Mutating a nanobody against ClpS

The target is a bacterial protein containing the core domain of the adaptor ClpS.

Target sequence: MLAQAAAPPPGQLAPEEVVDVGTGGGEGSKVFLFNCECHSFEEVISQLLKAVPGMIRPLAEKLAWRVHTQGLAEVFRGSASECDRVAKVLGETGLIVQVL

Starting nanobody, the binder, numbered sequentially rather than by an antibody scheme: EVQLVESGGGLVQPGGSLRLSCAASGFTFSDYFMSWVRQAPGKGLEWVSYISSGSYFINYADSVKGRFTISRDNSKNTLYLQMNSLRAEDTASYYCARLGRIGAGADVWGQGTLVTVSS

Predicted starting complex, target first:
């Protein structure tokens, strides 16, 4: 059994690291999505498209990959209330999220 | 039965090209991120490339960037690797791998196809 596949190269993330996610208009709060090994890529992508204003599939796929390789990704910035709404929708399927 | 079957390997001269195929069956291919991983004789596994389920996100190892192109055809349940400008150090068994759960390693592997690059 090949229990551990080759890890993605860390350097592949640096040139594409500037992840431009939608904003809620206010500054101060961010929504982070964390790895849990309990969801497929498609489940994560679908929930990002549902939860995050202005999310498009190319970005959702990139963010899912970032969670896979880095353990977390910032998926939204906005006001505290907007981030709470985004986090609530993301969490509906058991995704692990945090508002900071 | 979940299966991945690679084909297209063989003997090629340096500077040559090969196209590898991986036929997927037994699962919804379009739901999964896929990868190519290679293993040179006597060496460990080396990541080659990843492609997202919708092909919007694609990444390559630095050692193959600019020479290899990953692609997929979800209507044919097939993953591809176009390998150009081949070098002796590309000699390896090439494996098609399915990425199952986010954060986990690959959960389904093919049997591999051997690529030998030799003068």
């Amino acid at each position: 059994m090949l229990a551990q596949a080759a890890a993605p190269p860390p350097g592949q993330l640096a040139p594409e690291e500037v992840v431009d996610v939608g904003t809620g208009g206010g500054e101060g709060s961010k929504v982070f999505l964390f790895n849990c090994e309990c969801h497929s890529f498609e489940e994560v992508i679908s929930q990002l498209l549902k939860a995050v204003p202005g999310m498009i599939r190319p970005l959702a796929e990139k963010l899912a990959w970032r969670v896979h390789t880095q353990g977390l990704a910032e998926v939204f910035r906005g006001s505290a209330s907007e981030c709470d709404r985004v986090a609530k929708v993301l969490g509906e399927t058991g995704l692990i999220v945090q508002v900071l | 039965e979940v299966q991945l079957v690679e084909s297209g390997g063989g003997l090629v001269q340096p500077g040559g090209s090969l196209r590898l195929s991986c036929a997927a069956s037994g699962f919804t291919f379009s739901d999964y991120f896929m990868s190519w991983v290679r293993q040179a004789p006597g060496k460990g596994l080396e990541w080659v490339s990843y492609i997202s389920s919708g092909s919007y996100f694609i990444n390559y190892a630095d050692s193959v960037k600019g020479r290899f192109t990953i692609s997929r055809d979800n209507s044919k349940n097939t993953l591809y690797l176009q390998m150009n400008s081949l070098r002796a150090e590309d000699t390896a068994s090439y494996y098609c791998a399915r990425l199952g759960r986010i954060g986990a390693g690959a959960d389904v592997w093919g049997q591999g196809t051997l690529v030998t690059v030799s003068s």

Every structure here is computed, and every verdict on binding is a prediction from a modeled interface, not a measurement.

1. Q: Would alanine in place of Ser53 and tryptophan in place of Tyr56 hurt the binder's grip? A: Yes, binding is predicted to weaken. In the starting design, our first incumbent, Ser53 hydrogen-bonds to the target's Glu42 and Arg57, while Tyr56 lies against its Arg57, Pro58 and Glu61. Alanine cannot make those side-chain bonds, but the mutant has no reliable pose, and either mutation could be responsible.

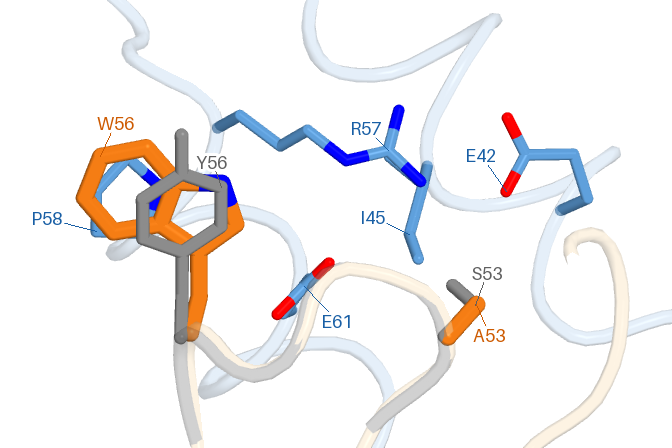
Trp56 and Ala53 overlaid on the earlier pose near the target's Glu42, Arg57, Pro58 and Glu61, with old side chains gray, new ones orange and target residues blue. The close-ups each come from a single predicted structure, whose polar contacts are dashed; the text counts only contacts that most of the models share.

2. Q: True or false: with glycine in place of both Ser52 and Arg101, and tryptophan in place of Phe57, the mutant binds about as well as the incumbent? A: False; it is predicted to bind worse. Ser52 hydrogen-bonds to the target's Glu61, Phe57 covers its Lys62 and Trp65, and Arg101 rests on its Glu37 and Cys38. The glycines remove two working side chains, though the uncertain model cannot apportion blame.

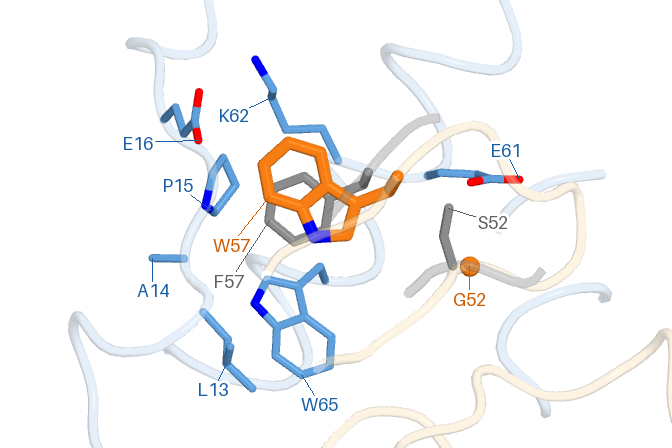
Trp57 and Gly52, with target residues including Glu61, Lys62 and Trp65.

3. Q: Might serine in place of Tyr50 and proline in place of Gly103 make a poorer binder? A: Yes, poorer binding is expected. Tyr50 meets the target's Pro8 and Trp65, and Gly103's backbone hydrogen-bonds to its His68. Serine gives up a ring and proline constrains the backbone, so either could matter. No dependable pose emerges.

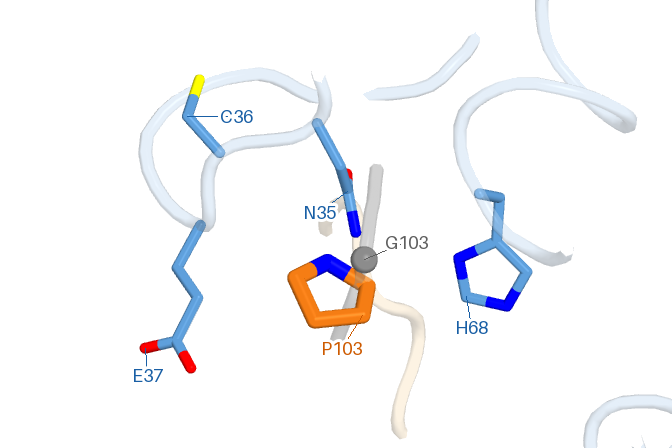
Pro103 with the target's Asn35, Cys36, Glu37 and His68.

4. Q: Would glutamate in place of both Ser55 and Gly100 loosen the binder's hold? A: Yes, a weaker hold is predicted. Ser55 only grazes the target's Glu61, and Gly100 its Ser40 and Phe41. Added negative charge may suit this glutamate-rich surface badly, but the mutant's placement is too doubtful to tell.

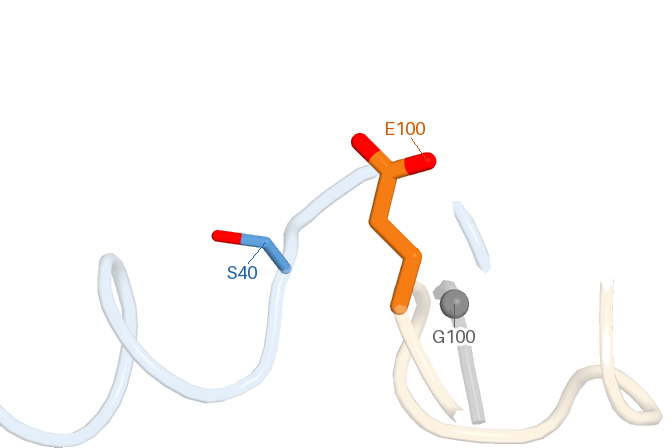
Glu100 with the target's Ser40.

5. Q: True or false: asparagine in place of Leu99 leaves binding about the same? A: False; computed binding is worse. Leu99 sits against the target's Trp65. The mutant cannot be placed with confidence, but a polar amide is probably a poorer neighbor for that aromatic ring than a greasy leucine.

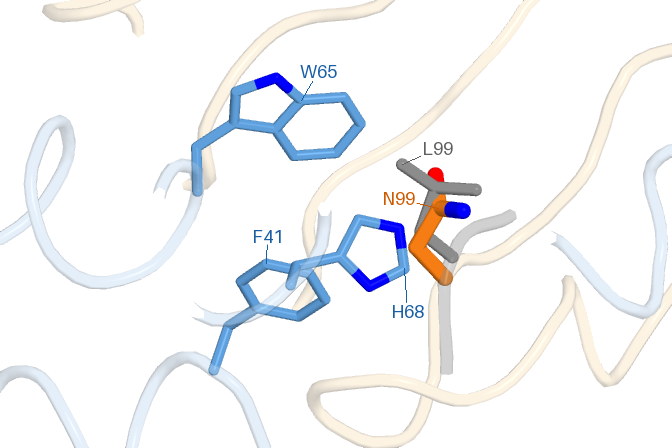
Asn99 with the target's Phe41, Trp65 and His68.

6. Q: Might arginine in place of Ser55 and proline in place of Gly105 bind more poorly? A: No; the mutant is expected to bind better, and it becomes the incumbent. Arg55 skims the target's Glu61 just as serine did, while Pro105 brushes its Gln4 where glycine had no lasting contact. Such faint contacts explain little. Proline may stiffen the binder's CDR3 loop, but this pair does not separate the two effects.

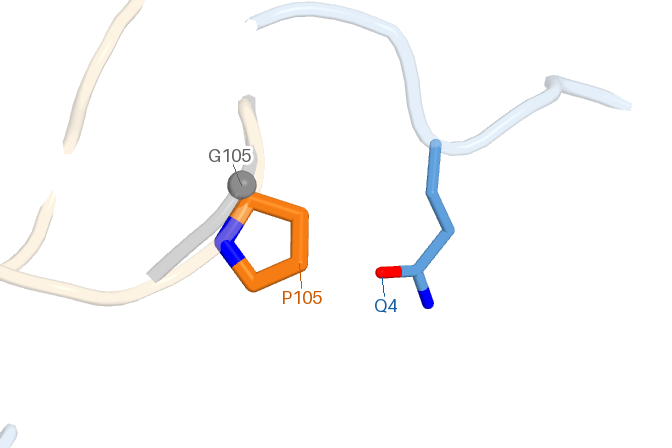
Pro105 with the target's Gln4.

7. Q: Would valine in place of Ser53, isoleucine in place of Gly54 and tryptophan in place of Tyr56 hurt binding? A: Yes, predicted binding falls sharply, and the pose is unresolved. Ser53 again loses the hydroxyl that bonds to the target's Glu42 and Arg57. The backbones of Gly54 and Tyr56 both bond to its Glu61, and three bulkier side chains may disturb this closely fitted CDR2 loop.

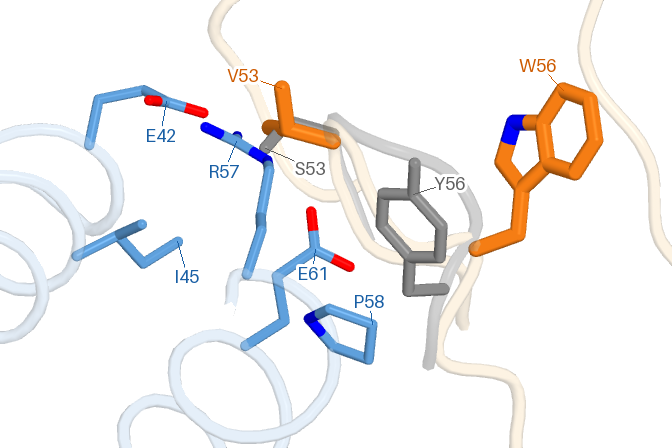
Trp56 and Val53 overlaid on the earlier pose, near the target's Glu42, Ile45, Arg57 and Glu61.

8. Q: True or false: the mutant with proline in place of Phe33 and the incumbent bind about equally? A: False; the mutant is predicted to bind far better and takes over as incumbent. Phe33 touched the target's Phe41, Ile45, Glu61 and Trp65, whereas proline keeps only Phe41. Elsewhere, the binder's Ser35 gains a hydrogen bond to the backbone of target Ala6, and its Trp47 reaches target Ala7. Its Leu99 and Trp109 let go of target Trp65 and Ala5, respectively. The smaller residue may let the partners settle together better, including along the target's N-terminal stretch.

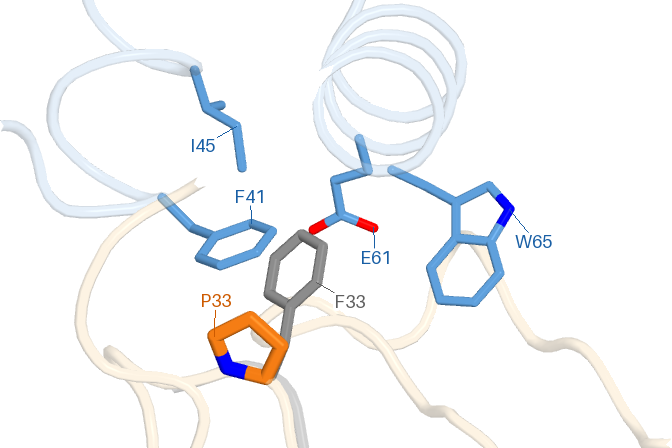
Pro33 with the target's Phe41, Ile45, Glu61 and Trp65.

9. Q: Might asparagine in place of Asp31, with glutamine in place of both Gly54 and Phe57, weaken binding? A: No; better binding is expected, and all three mutations carry forward. Asn31 stays against the target's Glu42 without aspartate's like charge. Gln54 keeps the backbone bond to target Glu61 and adds contact with target Arg57. Gln57 still lies on the target's Glu61, Lys62 and Trp65, though it loses a backbone bond to Glu61, while the binder's Ser53 gains a hydrogen bond there. Neutral amides plausibly suit this charged patch, but none can be credited alone.

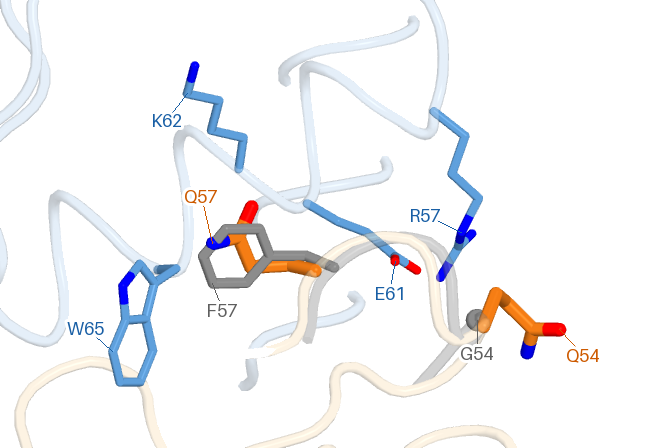
Gln57 and Gln54 with the target's Arg57, Glu61, Lys62 and Trp65.

10. Q: Would asparagine in place of Tyr56 and threonine in place of Gly103 hurt the grip? A: Yes, a large loss is predicted. Asparagine lacks the broad ring that covers the target's Arg57, Pro58 and Glu61, and threonine adds a branch where the binder's backbone meets target His68. Without a trustworthy pose, both remain suspects.

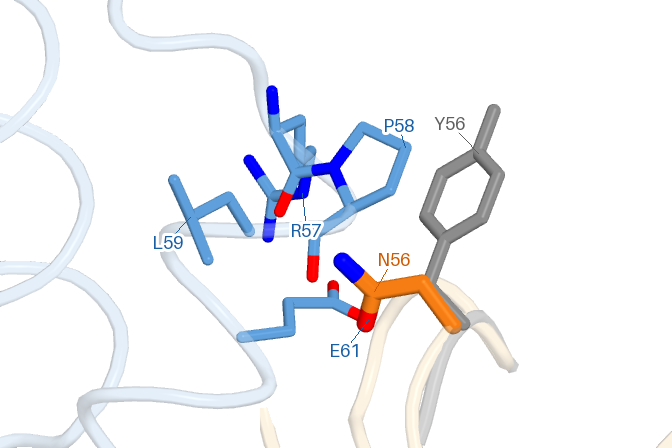
Asn56 overlaid on the earlier pose, near the target's Arg57, Pro58, Leu59 and Glu61.

11. Q: True or false: tyrosine in place of Gly103 makes little difference to binding? A: False; modeled binding is far worse, with no settled pose. This time the position changes alone. The bond to the target's His68 comes from the backbone, so glycine may be valuable for its small size or its freedom to bend.

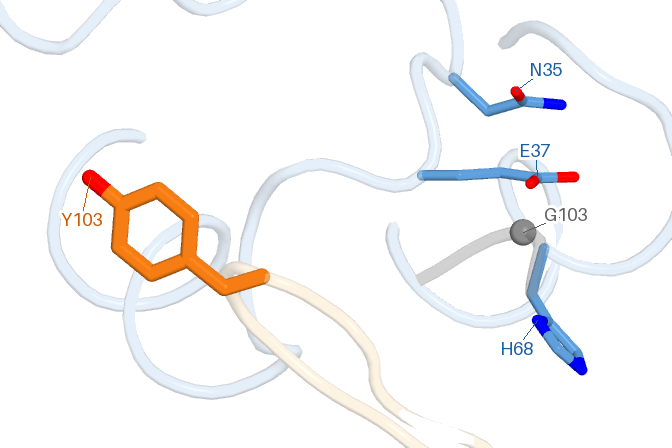
Tyr103 overlaid on the earlier pose, near the target's Asn35, Glu37 and His68.

12. Q: Might threonine in place of Ile102 bind more poorly? A: Yes, much poorer binding is expected. Ile102 nestles among the target's Phe41, Val44, Ala64, Val67 and His68, and forms a backbone-to-backbone hydrogen bond with its His39. The new geometry is uncertain, but threonine would likely underfill this largely hydrophobic pocket and bury a hydroxyl in it.

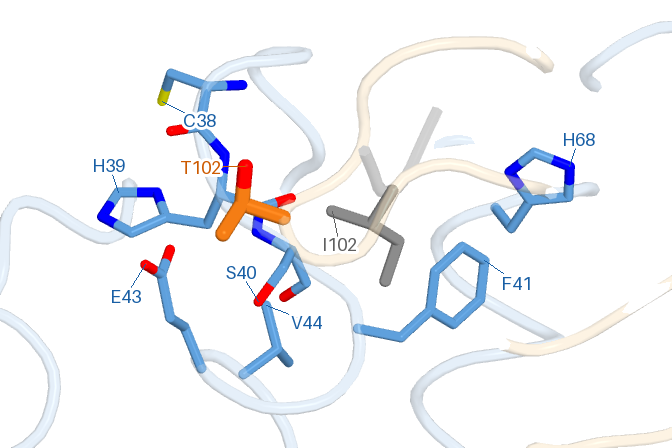
Thr102 overlaid on the earlier pose, near target residues including His39, Phe41, Val44 and His68.

13. Q: Would proline in place of Tyr50 and leucine in place of Gly100 weaken the hold? A: Yes, predicted binding drops steeply, and no convincing pose is found. Tyr50 leans on the target's Trp65, while Gly100 lightly touches its His39, Ser40 and Phe41. Proline removes an aromatic contact and may distort the binder's strand, and leucine may not fit.

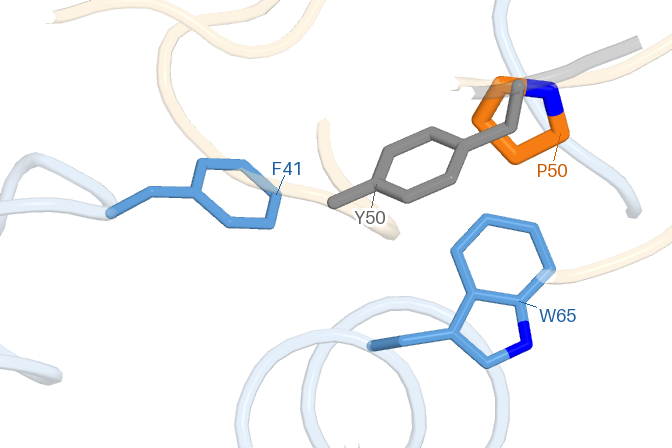
Pro50 overlaid on the earlier pose, near the target's Phe41 and Trp65.

14. Q: True or false: restoring phenylalanine in place of both Pro33 and Gln57 gives roughly equal binding? A: False; the prediction is far worse. Phe33 regains the target's Ile45, Glu61 and Trp65, and Phe57 touches the same residues as glutamine. The binder's Leu99 returns to target Trp65, but its Val37 loses target Ala5 and Ala6, and its Leu45 trades target Leu2 for Ala6. Mutant 8 makes position 33 the likelier cause, although 57 may contribute.

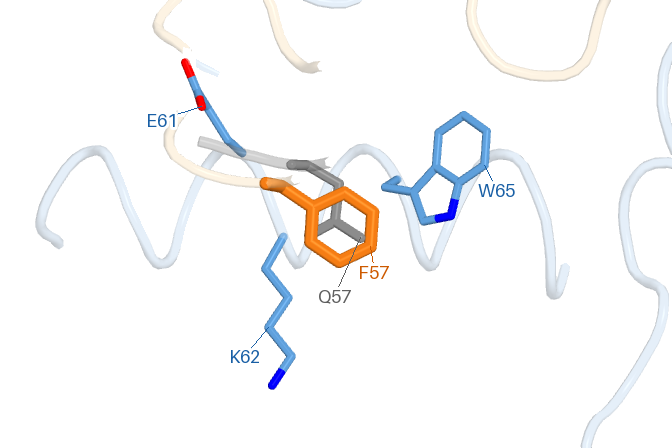
Phe57 with the target's Glu61, Lys62 and Trp65.

15. Q: Might lysine in place of Tyr56 make a poorer binder? A: Yes, a far poorer one is expected. Lysine could in principle pair with the target's Glu61, but no credible pose supports that. It gives up the flat ring over target Arg57 and Pro58, and it may bring positive charge too near that arginine.

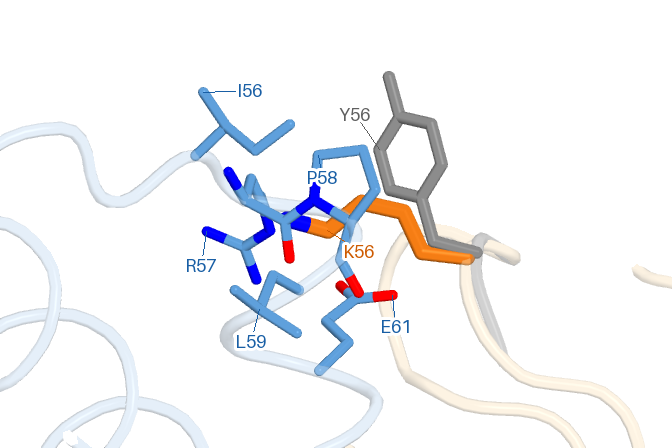
Lys56 overlaid on the earlier pose, near target residues including Arg57, Pro58 and Glu61.

16. Q: Would leucine in place of Tyr50 hurt the grip? A: Yes, it is predicted to weaken greatly. Leucine still touches the target's Trp65, but the pose shifts. The binder's Trp47 loses target Ala7 and Trp65, and its Val37 loses target Ala6. Tyrosine's ring seems to support the surrounding fit in a way that hydrophobicity alone cannot.

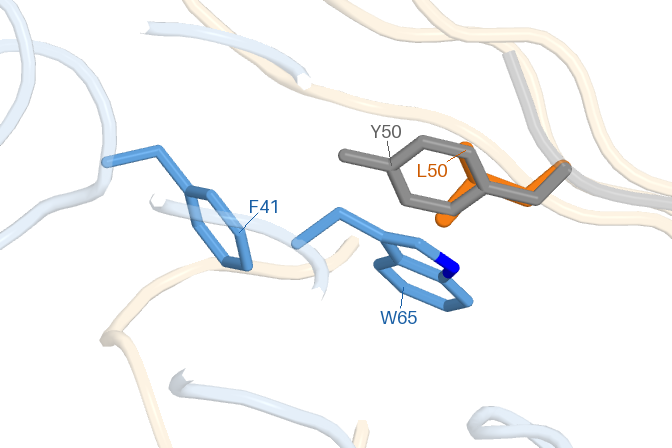
Leu50 with the target's Phe41 and Trp65.

17. Q: True or false: arginine in place of Tyr56 binds about as well as the incumbent? A: False; computed binding is far worse, and the pose is again in doubt. Arginine's flat tip apparently cannot stand in for tyrosine against the target's Arg57, Pro58 and Glu61. Charge may contribute, but mutants carrying neutral tryptophan or asparagine here also lost, albeit with other mutations, so shape may matter too.

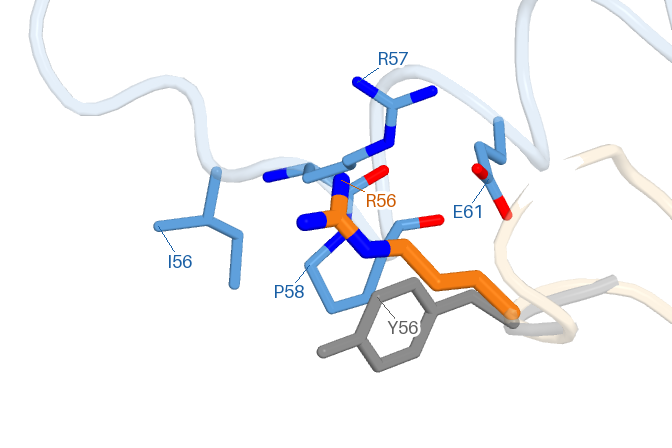
Arg56 overlaid on the earlier pose, near target residues including Arg57, Pro58 and Glu61.

18. Q: Might histidine in place of Gly103 bind more poorly? A: Yes, much poorer binding is expected. Histidine keeps the backbone bond to the target's His68, adds a bond to that residue's backbone, and presses against both it and target Asn35. These added contacts do not explain the loss. With proline, threonine and tyrosine also appearing in weaker mutants, the loop may need a shape that glycine adopts most easily.

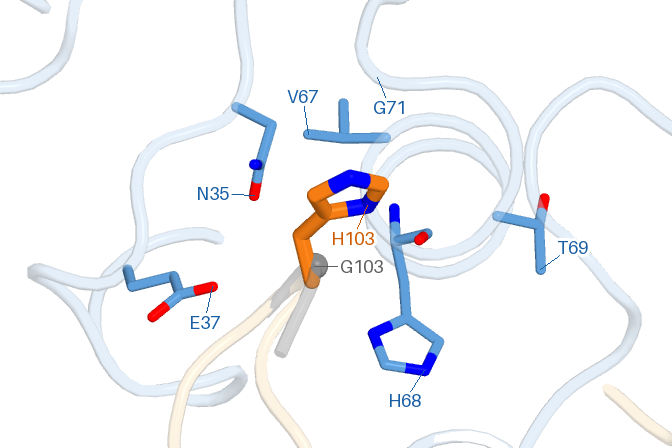
His103 with target residues including Asn35, Glu37 and His68.

19. Q: Would alanine in place of Arg55 hurt binding? A: No, predicted binding holds about steady, and the incumbent stays. Both residues only graze the target's Glu61, and the binder's Arg101 picks up a hydrogen bond to the backbone of target Glu37. Arg55 looks dispensable here, which hints that Pro105 mattered more in mutant 6.

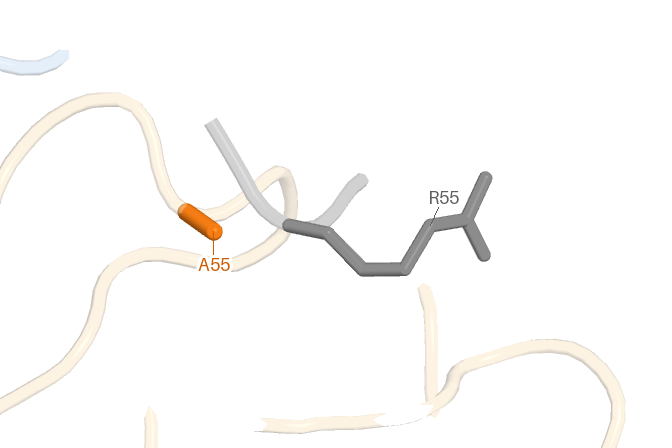
Ala55, with no target residue near enough to draw.

The best design overall is mutant 9, which carries Asn31, Pro33, Gln54, Arg55, Gln57 and Pro105. Its interface is modeled with confidence, and it is predicted to bind far better than the starting nanobody.

Final sequence: EVQLVESGGGLVQPGGSLRLSCAASGFTFSNYPMSWVRQAPGKGLEWVSYISSQRYQINYADSVKGRFTISRDNSKNTLYLQMNSLRAEDTASYYCARLGRIGAPADVWGQGTLVTVSS

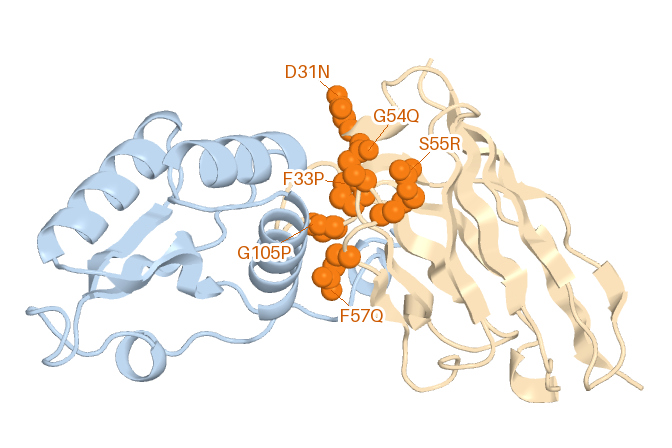
The final complex, with the target pale blue, the binder pale orange and side chains that differ from the start as orange spheres.

So what does this target want? In CDR3, the predictions favor a hydrophobic Ile102 for the pocket lined by the target's Phe41, Val44, Ala64, Val67 and His68, followed by glycine at 103. Nonpolar Leu99 is preferred to asparagine, and proline at 105 probably helps. In CDR2, they favor tyrosine at 50, against target Trp65, and at 56, over target Arg57 and Pro58. The binder's Ser52 and Ser53 supply hydrogen bonds around target Glu61, though neither was tested alone, and the amides at 31, 54 and 57 are favored as a group. Position 55 accepts arginine or alanine.

At binder position 33, compact proline is strongly favored over phenylalanine, perhaps because it helps Ser35, Val37 and Trp47 engage the target's N-terminal stretch. The predictions argue against polar swaps at 99 and 102, positive charge at 56, losing the ring at 50 and any side chain tried at 103. Less certainly, they discourage bulk at 100 and added acids near the target's glutamates. Extra contacts alone are a poor guide: Phe33 and His103 each touch more of the target, and each is predicted to bind far worse than the smaller residue.